Engineer: This site mixes greasy aromatic side chains with acidic and polar ones, all on helices. How does a binder cover the first kind while accommodating the second? The target is a PRD domain-containing protein, possibly a single domain of it, from Candidatus Aenigmatarchaeota archaeon.

Target sequence: MRSQEIAQILFNKLQTKSILITLNAIEYLRLKLKGLEPEVHLNEEKEIIDIIESHINNLTNIEKEEILFSLYTILFSLAQKISQRVGAG

Starting 93-residue minibinder: GKSFEELKEVLEEIIREGNPGDKSGEAISLIREVSDEELEEIVAEHPEFSFLLAVPLDRRRLRRLRRKLEDYLDEEDPEYVRLALKVIDSRLA

Predicted starting complex, target first:
Amino acid sequence: MRSQEIAQILFNKLQTKSILITLNAIEYLRLKLKGLEPEVHLNEEKEIIDIIESHINNLTNIEKEEILFSLYTILFSLAQKISQRVGAG
Amino acid sequence: GKSFEELKEVLEEIIREGNPGDKSGEAISLIREVSDEELEEIVAEHPEFSFLLAVPLDRRRLRRLRRKLEDYLDEEDPEYVRLALKVIDSRLA
């Protein structure tokens, strides 16, 4: 599974989620990349976490970094809507 | 250099679309290629890019970026800076 396809799936699912859910998904993936076993605490997180879990063992480290980058991009988009300070320049 | 200008263009596109598309690998490579001074210049011009910059950086560069971002905590709207610091601190942990 290509990182681009996974990132698009995550992008679509996170468009309706809060910034908190996106932050939790990022932290989950980060900890998994460090070889840790993070826990899921919120039902809203489960859908996103399940997508990550279904693909993570089949991905290279490069692909995992690309997905993580994509999650941060989604977080940025959500933060821009809150701050109204898009592109400061 | 040319990597600096390419990086700004790629980040602007990713942010404009709200989705990295097929550009995430290119962005990660460019972030690793540019100098510390160039990264700091990007942060100065576009503090909103800073947390994307944090993703591929090693510990030394993360600490340097973190110090630069602290300069902006007392600015008018620190939300992007606080988010970027959260990303950096998570990476350093």

Analyst: Every structure and outcome here is calculated, not measured. The binder starts with helices 1, 2, 4 and 6 and a loop against the target, largely around the target's Phe69, Tyr72 and Phe76. Each mutant is compared with the reference, the best design so far.

Engineer: What happens with N19E, G21S, E75T and Y80H in the binder?

Analyst: Asn19 hydrogen-bonds to target Gln8 and rests on Phe11, Gly21 grazes Gln4, Glu75 has no steady partner, and Tyr80 lies against Phe76. The mutant outperforms the start in silico and becomes the reference. Glu19 keeps only Phe11, His80 brushes target Gln80, and binder Pro20 trades Ser70 and Thr73 for Ala7, Gln8 and Ile74. The loop may sit better, but no single change can take credit.

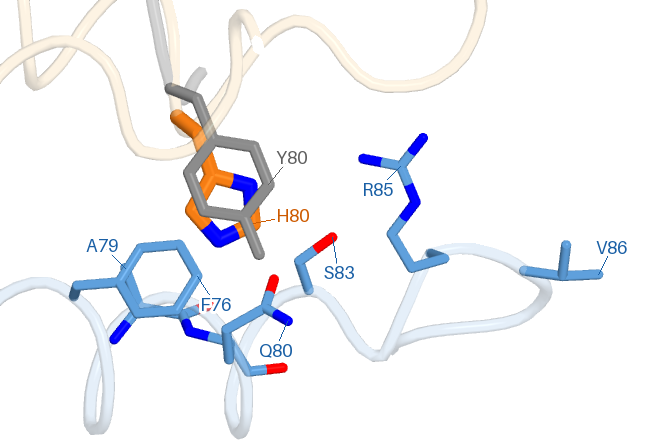
Y80H near target Phe76, Ala79 and Gln80, with the old side chain gray, the new one orange and target residues blue. These views use one predicted model apiece and draw its polar contacts as dashes; some don't hold up in repeat predictions, and the text doesn't count them.

Engineer: What about R32S with D77G?

Analyst: Binder Arg32 forms a salt bridge with target Glu65, while loop residue Asp77 has no lasting target contact. Predicted affinity decreases sharply, and the binder has no reliable placement. Losing the charge pair is a plausible cause, though glycine could also loosen the loop.

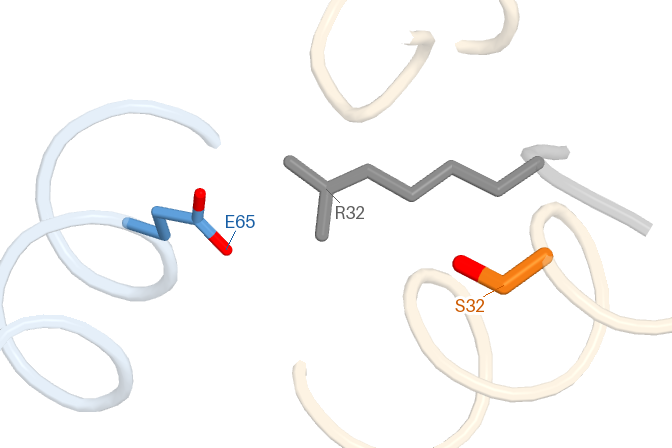
R32S beside target Glu65.

Engineer: And S24Y alone?

Analyst: Ser24, on binder helix 2, touches target Phe69 and hydrogen-bonds to Ser70. The mutant is inferior by the score. Tyr24 reaches Glu66, Phe69, Ser70 and Thr73, hydrogen-bonding to the last, but binder Pro20 loses Ile74. The ring may displace the neighboring loop, so extra contacts need not mean a better fit.

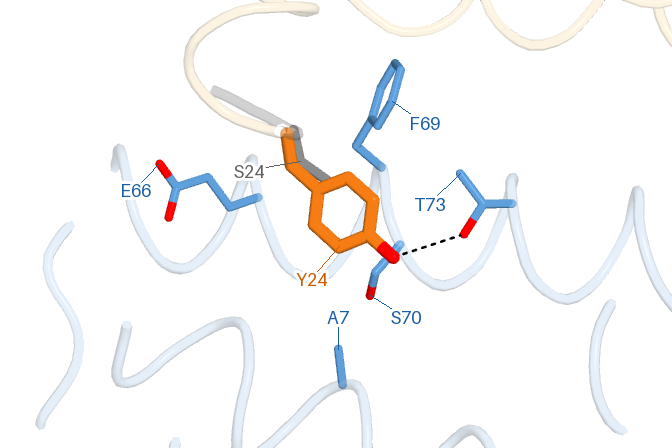
S24Y among target Glu66, Phe69, Ser70 and Thr73.

Engineer: How does the combination E19F, S24W, I28Y and I31W fare?

Analyst: Binder Glu19 rests on target Phe11. Ser24, Ile28 and Ile31 all meet Phe69, with Ile28 also against Glu65 and Glu66. The predicted effect is strongly negative, and the docking becomes uncertain. So many large rings probably overfill the interface, though their individual costs are unknown.

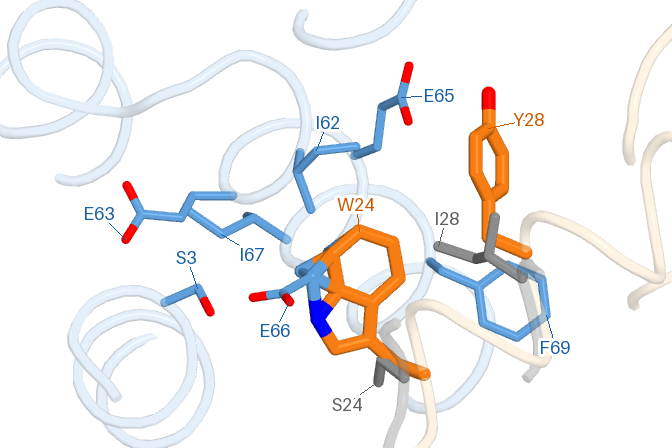
S24W and I28Y near target Glu65, Glu66 and Phe69.

Engineer: What does I14M do?

Analyst: Ile14, on binder helix 1, sits against target Thr73. The change is computed to be unfavorable, with no dependable pose. Methionine is similarly hydrophobic but unbranched and more flexible, so shape may matter here.

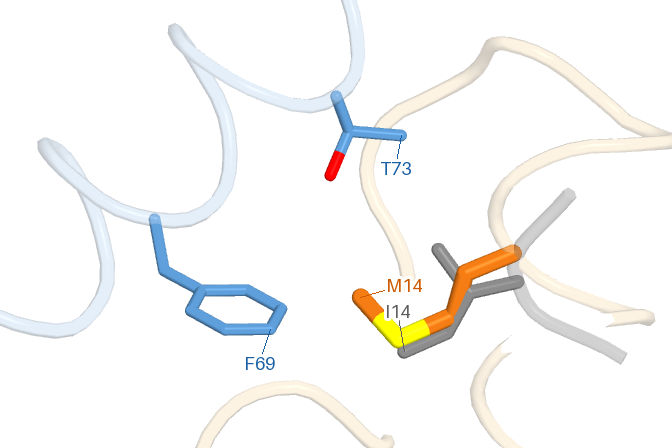
I14M beside target Phe69 and Thr73.

Engineer: Take P20K, S21G, G25A and R32I together.

Analyst: Binder Pro20 nestles among target Ala7, Gln8, Phe11 and Ile74. Ser21 grazes Gln4, Gly25 grazes Glu66, and Arg32 pairs with Glu65. This mutant underperforms badly in silico, and its position is unresolved. It removes both a loop-stiffening proline and the salt bridge, and either could be responsible.

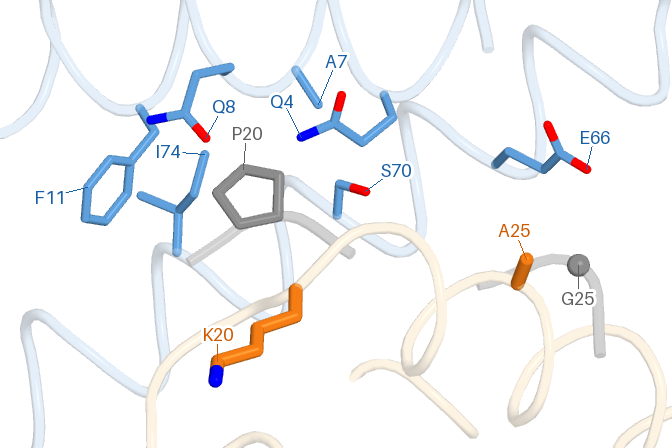
P20K and G25A overlaid on the reference pose, near target Ala7, Phe11, Glu66 and Ile74.

Engineer: And G25M by itself?

Analyst: Gly25, on binder helix 2, only skims target Glu66. Predicted affinity decreases, and no trustworthy complex emerges. Having no side chain may let the helices approach closely there.

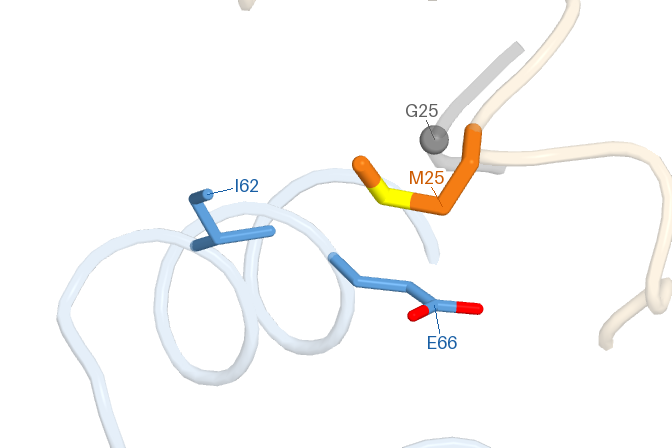
G25M near target Ile62 and Glu66.

Engineer: What comes of R32A, V55F, D77L and S90Y?

Analyst: Binder Arg32 pairs with target Glu65, Val55 fits against Leu68, Phe69 and Tyr72, Asp77 has no regular partner, and Ser90 hydrogen-bonds to Glu27. The set is computed to be highly unfavorable, without a credible pose. Crowding at position 55 and the missing salt bridge are both candidates.

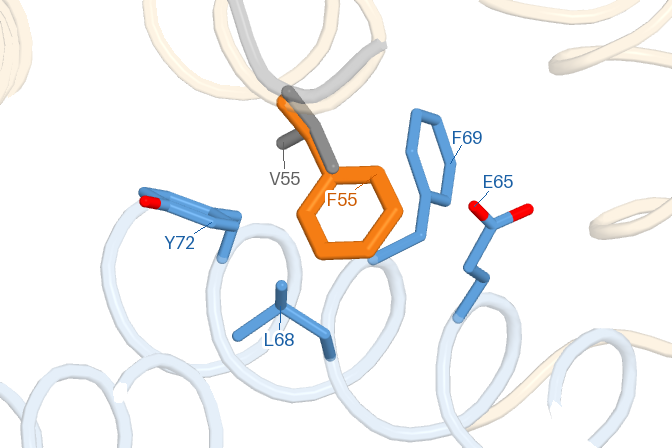
V55F overlaid on the reference pose, among target Glu65, Leu68, Phe69 and Tyr72.

Engineer: How about D22E?

Analyst: Asp22, in the binder loop, leans on target Gln4. The predicted effect is neutral, so the reference keeps aspartate. Glu22 has the same charge and the same partner, suggesting room for either length.

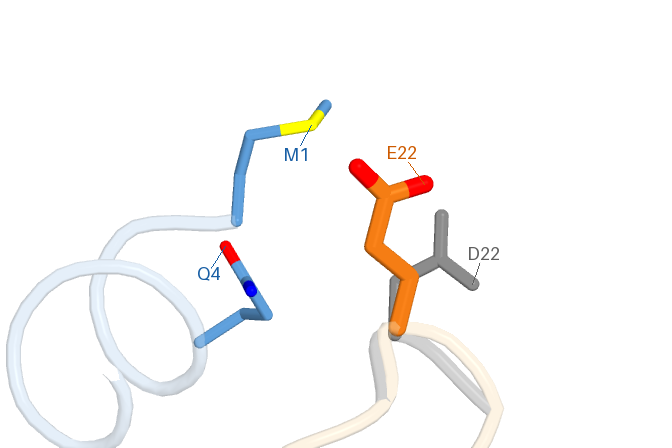
D22E near target Met1 and Gln4.

Engineer: What if S24D, A27S, D77S and S90L are combined?

Analyst: Binder Ser24 and Ala27 touch target Phe69, Ser24 and Ser90 hydrogen-bond to Ser70 and Glu27 respectively, and Asp77 lacks a stable contact. The mutant is far inferior by the score and cannot be placed reliably. Added polarity beside Phe69 and an acid near Glu66 may hurt, but neither is isolated.

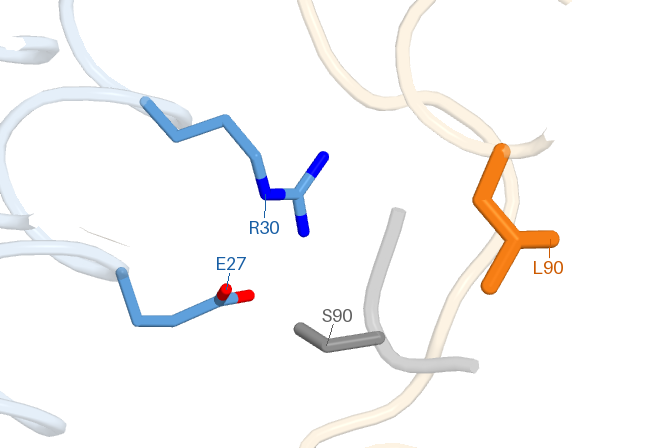
S90L overlaid on the reference pose, near target Glu27 and Arg30.

Engineer: What does E48L give?

Analyst: Glu48, on binder helix 4, lies against target Phe76. Predicted affinity increases greatly, and this mutant becomes the reference. Leu48 covers Phe76, Ala79 and Gln80, probably helping by putting a nonpolar group beside the ring. Elsewhere, binder Ile14 gains Phe69 and Val55 gains Glu65, while Pro20 loses Ile74, Leu83 loses Leu75, and Ser24 loses its hydrogen bond.

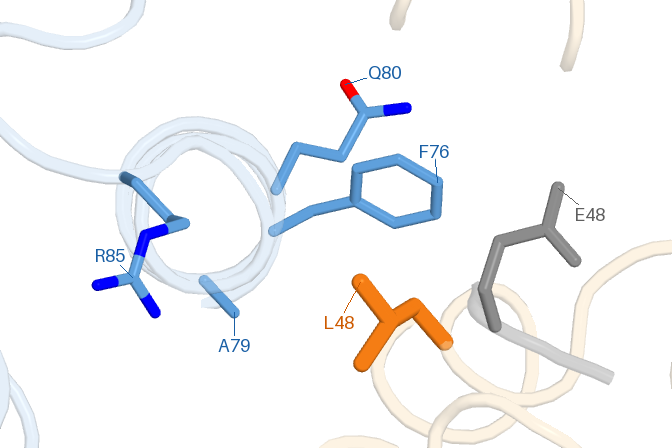
E48L beside target Phe76, Ala79 and Gln80.

Engineer: From there, consider S24W, L48E, F51Y and L83I.

Analyst: Binder Ser24 touches target Phe69, and Leu48 covers Phe76, Ala79 and Gln80. Phe51 meets Tyr72, Leu75 and Phe76, and Leu83 meets Ile19. The predicted effect is heavily negative, with no settled arrangement. Tryptophan may crowd helix 2, or the tyrosine hydroxyl may be buried without a partner; the causes cannot be separated.

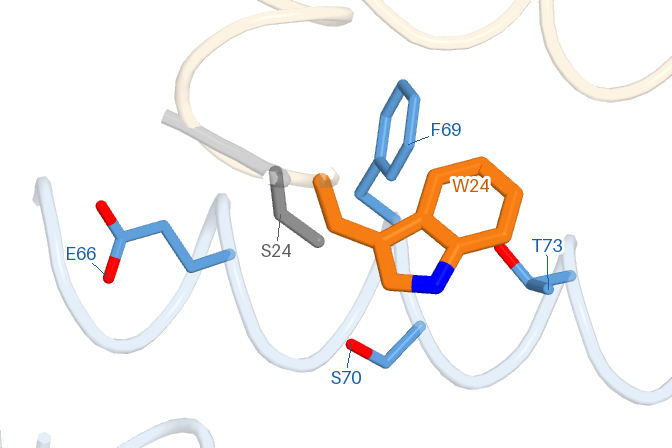
S24W overlaid on the reference pose, near target Glu66, Phe69, Ser70 and Thr73.

Engineer: And I14Y with I28V?

Analyst: Binder Ile14 contacts target Phe69 and Thr73, while Ile28 spans Glu65, Glu66 and Phe69. The pair underperforms severely in silico, leaving the pose in doubt. One side chain grows and the other shrinks, and either could spoil the fit around Phe69.

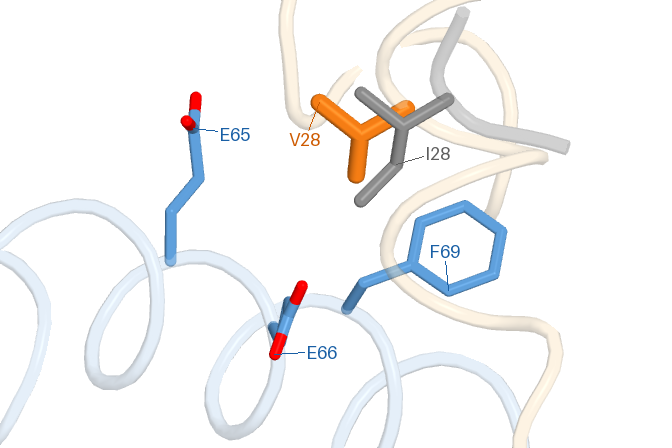
I28V beside target Glu65, Glu66 and Phe69.

Engineer: What about L48E with F51L?

Analyst: On binder helix 4, Leu48 covers target Phe76, Ala79 and Gln80, and Phe51 lies against Tyr72, Leu75 and Phe76. The mutant is superior by the score and becomes the reference. Leu51 keeps those partners, while Glu48 retains only Phe76. Binder Gly18 gains a backbone hydrogen bond to target Ser77, Pro20 regains Ile74, and Ser24 bonds to Ser70 again. The binder's Ile14, Phe49 and Val55 lose Phe69, Phe76 and Glu65 respectively.

Engineer: Can those changes be told apart?

Analyst: Partly. This sequence differs from the earlier Glu48 reference only by F51L, so that change is computed to be favorable on its own. The smaller leucine may let the binder settle closer. Leucine at both positions remains untested.

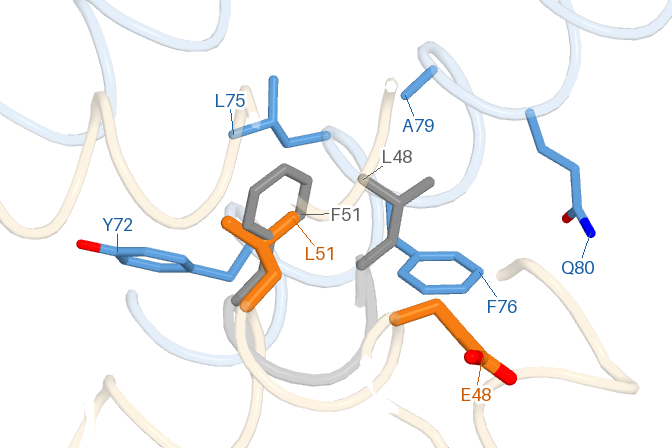
F51L and L48E against target Tyr72, Leu75, Phe76, Ala79 and Gln80.

Engineer: How do I15E, V55Y, K86F and S90E fare together?

Analyst: Binder Ile15 touches target Phe76, Val55 meets Leu68, Phe69 and Tyr72, Lys86 rests on Leu23, and Ser90 grazes Glu27 and Arg30. Predicted affinity decreases steeply. The first three positions keep their partners, and binder Ile14, Phe49 and Leu52 even gain aromatic contacts. However, Glu90 sits near the like-charged Glu27, and Glu15 puts an acid on Phe76. These mismatches, or the bulk of Tyr55, could explain it.

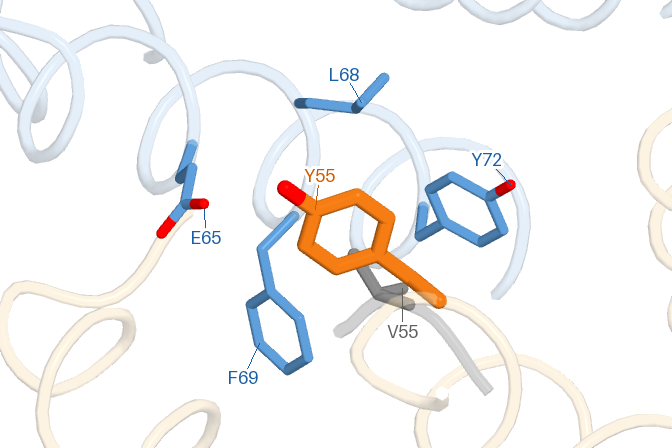
V55Y among target Glu65, Leu68, Phe69 and Tyr72.

Engineer: And V55P alone?

Analyst: Val55 presents binder helix 4 to target Leu68, Phe69 and Tyr72. The change is computed to be very unfavorable, and no convincing pose remains. Proline lacks the amide hydrogen used in helical bonding, so it probably distorts this segment.

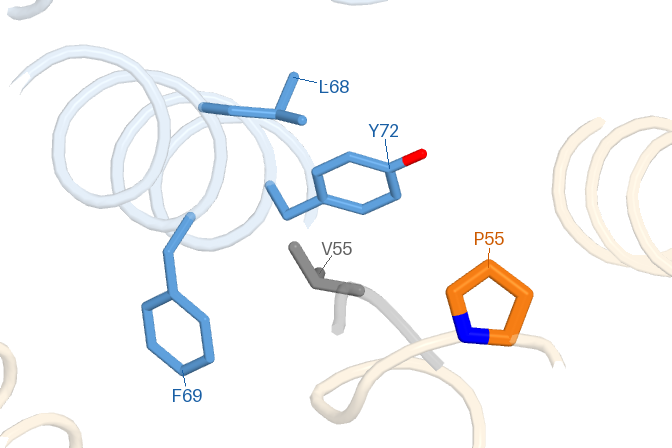
V55P overlaid on the reference pose, near target Leu68, Phe69 and Tyr72.

Engineer: What is the effect of A27D?

Analyst: Ala27, on binder helix 2, sits against target Phe69. The mutant is much inferior by the score, with its placement uncertain. Burying a carboxylate against that ring would strip away its water with little compensation.

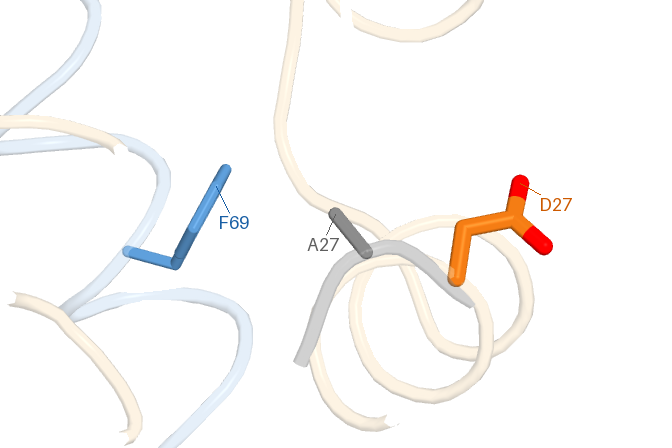
A27D overlaid on the reference pose, beside target Phe69.

Engineer: How about E19W?

Analyst: Glu19, in the binder loop, rests on target Phe11. The mutant underperforms by a wide margin in silico. Trp19 adds Ser70 and Thr73, and binder Ile14 gains Phe69. But the Gly18 and Ser24 hydrogen bonds vanish, along with Pro20's contact with Ile74. The indole seems to push the loop out of place.

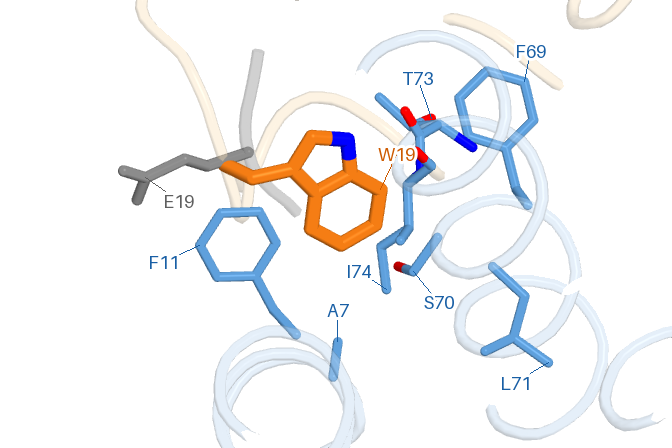
E19W near target Phe11, Ser70, Thr73 and Ile74.

Engineer: And A27I with I28F?

Analyst: Binder Ala27 and Ile28 both touch target Phe69, and Ile28 also meets Glu65 and Glu66. The predicted effect is strongly negative, with no well-defined complex. Both replacements are hydrophobic but larger, so crowding is the likely problem.

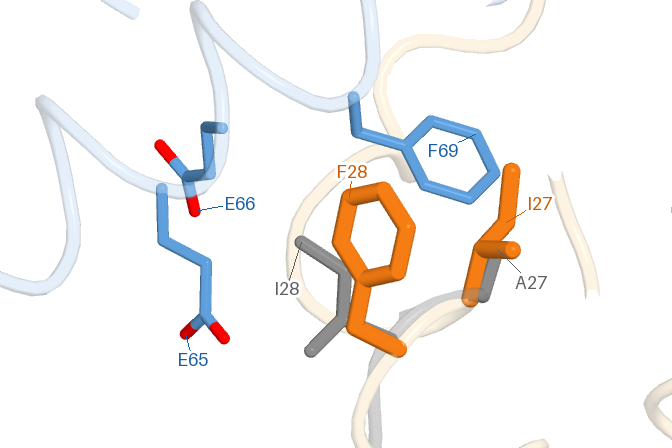
I28F and A27I overlaid on the reference pose, near target Glu65, Glu66 and Phe69.

Engineer: Which design comes out best overall?

Analyst: The one from L48E with F51L. It differs from the start by N19E, G21S, F51L, E75T and Y80H, is far superior by the score, and has a confidently predicted interface. In that model, binder His80 hydrogen-bonds to the backbone of target Phe76 and contacts Phe76, Ala79 and Gln80.

Its sequence: GKSFEELKEVLEEIIREGEPSDKSGEAISLIREVSDEELEEIVAEHPEFSLLLAVPLDRRRLRRLRRKLEDYLDTEDPEHVRLALKVIDSRLA

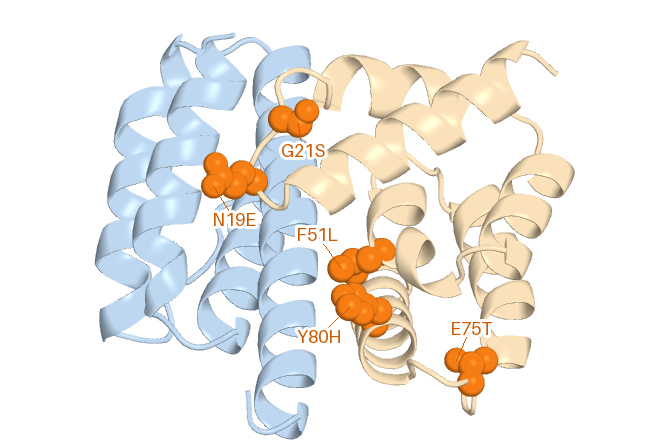
The whole final complex, with the target pale blue, the binder pale orange and side chains that differ from the start as orange spheres.

Engineer: So what does this target want from a binder?

Analyst: The predictions favor compact aliphatic side chains around the target's Phe69, Tyr72, Thr73 and Phe76: binder Ile14, Ile15, Ala27, Ile28, Leu51, Leu52 and Val55. Leucine is preferred to phenylalanine at 51, and it also helps at 48 when Phe51 is present.

The favored design keeps Gly25 and Ser24 small, Pro20 against target Phe11 and Ile74, and hydrogen bonds from Gly18 and Ser24 to target Ser77 and Ser70. Arg32 pairs with target Glu65, though it is never changed alone. Position 22 accepts either acid.

The predictions argue against large rings at binder positions 19 and 24, methionine at 14 or 25, an acid at 27 and proline at 55. With less certainty, they also disfavor extra bulk at 27, 28 and 55, and an acid facing target Glu27.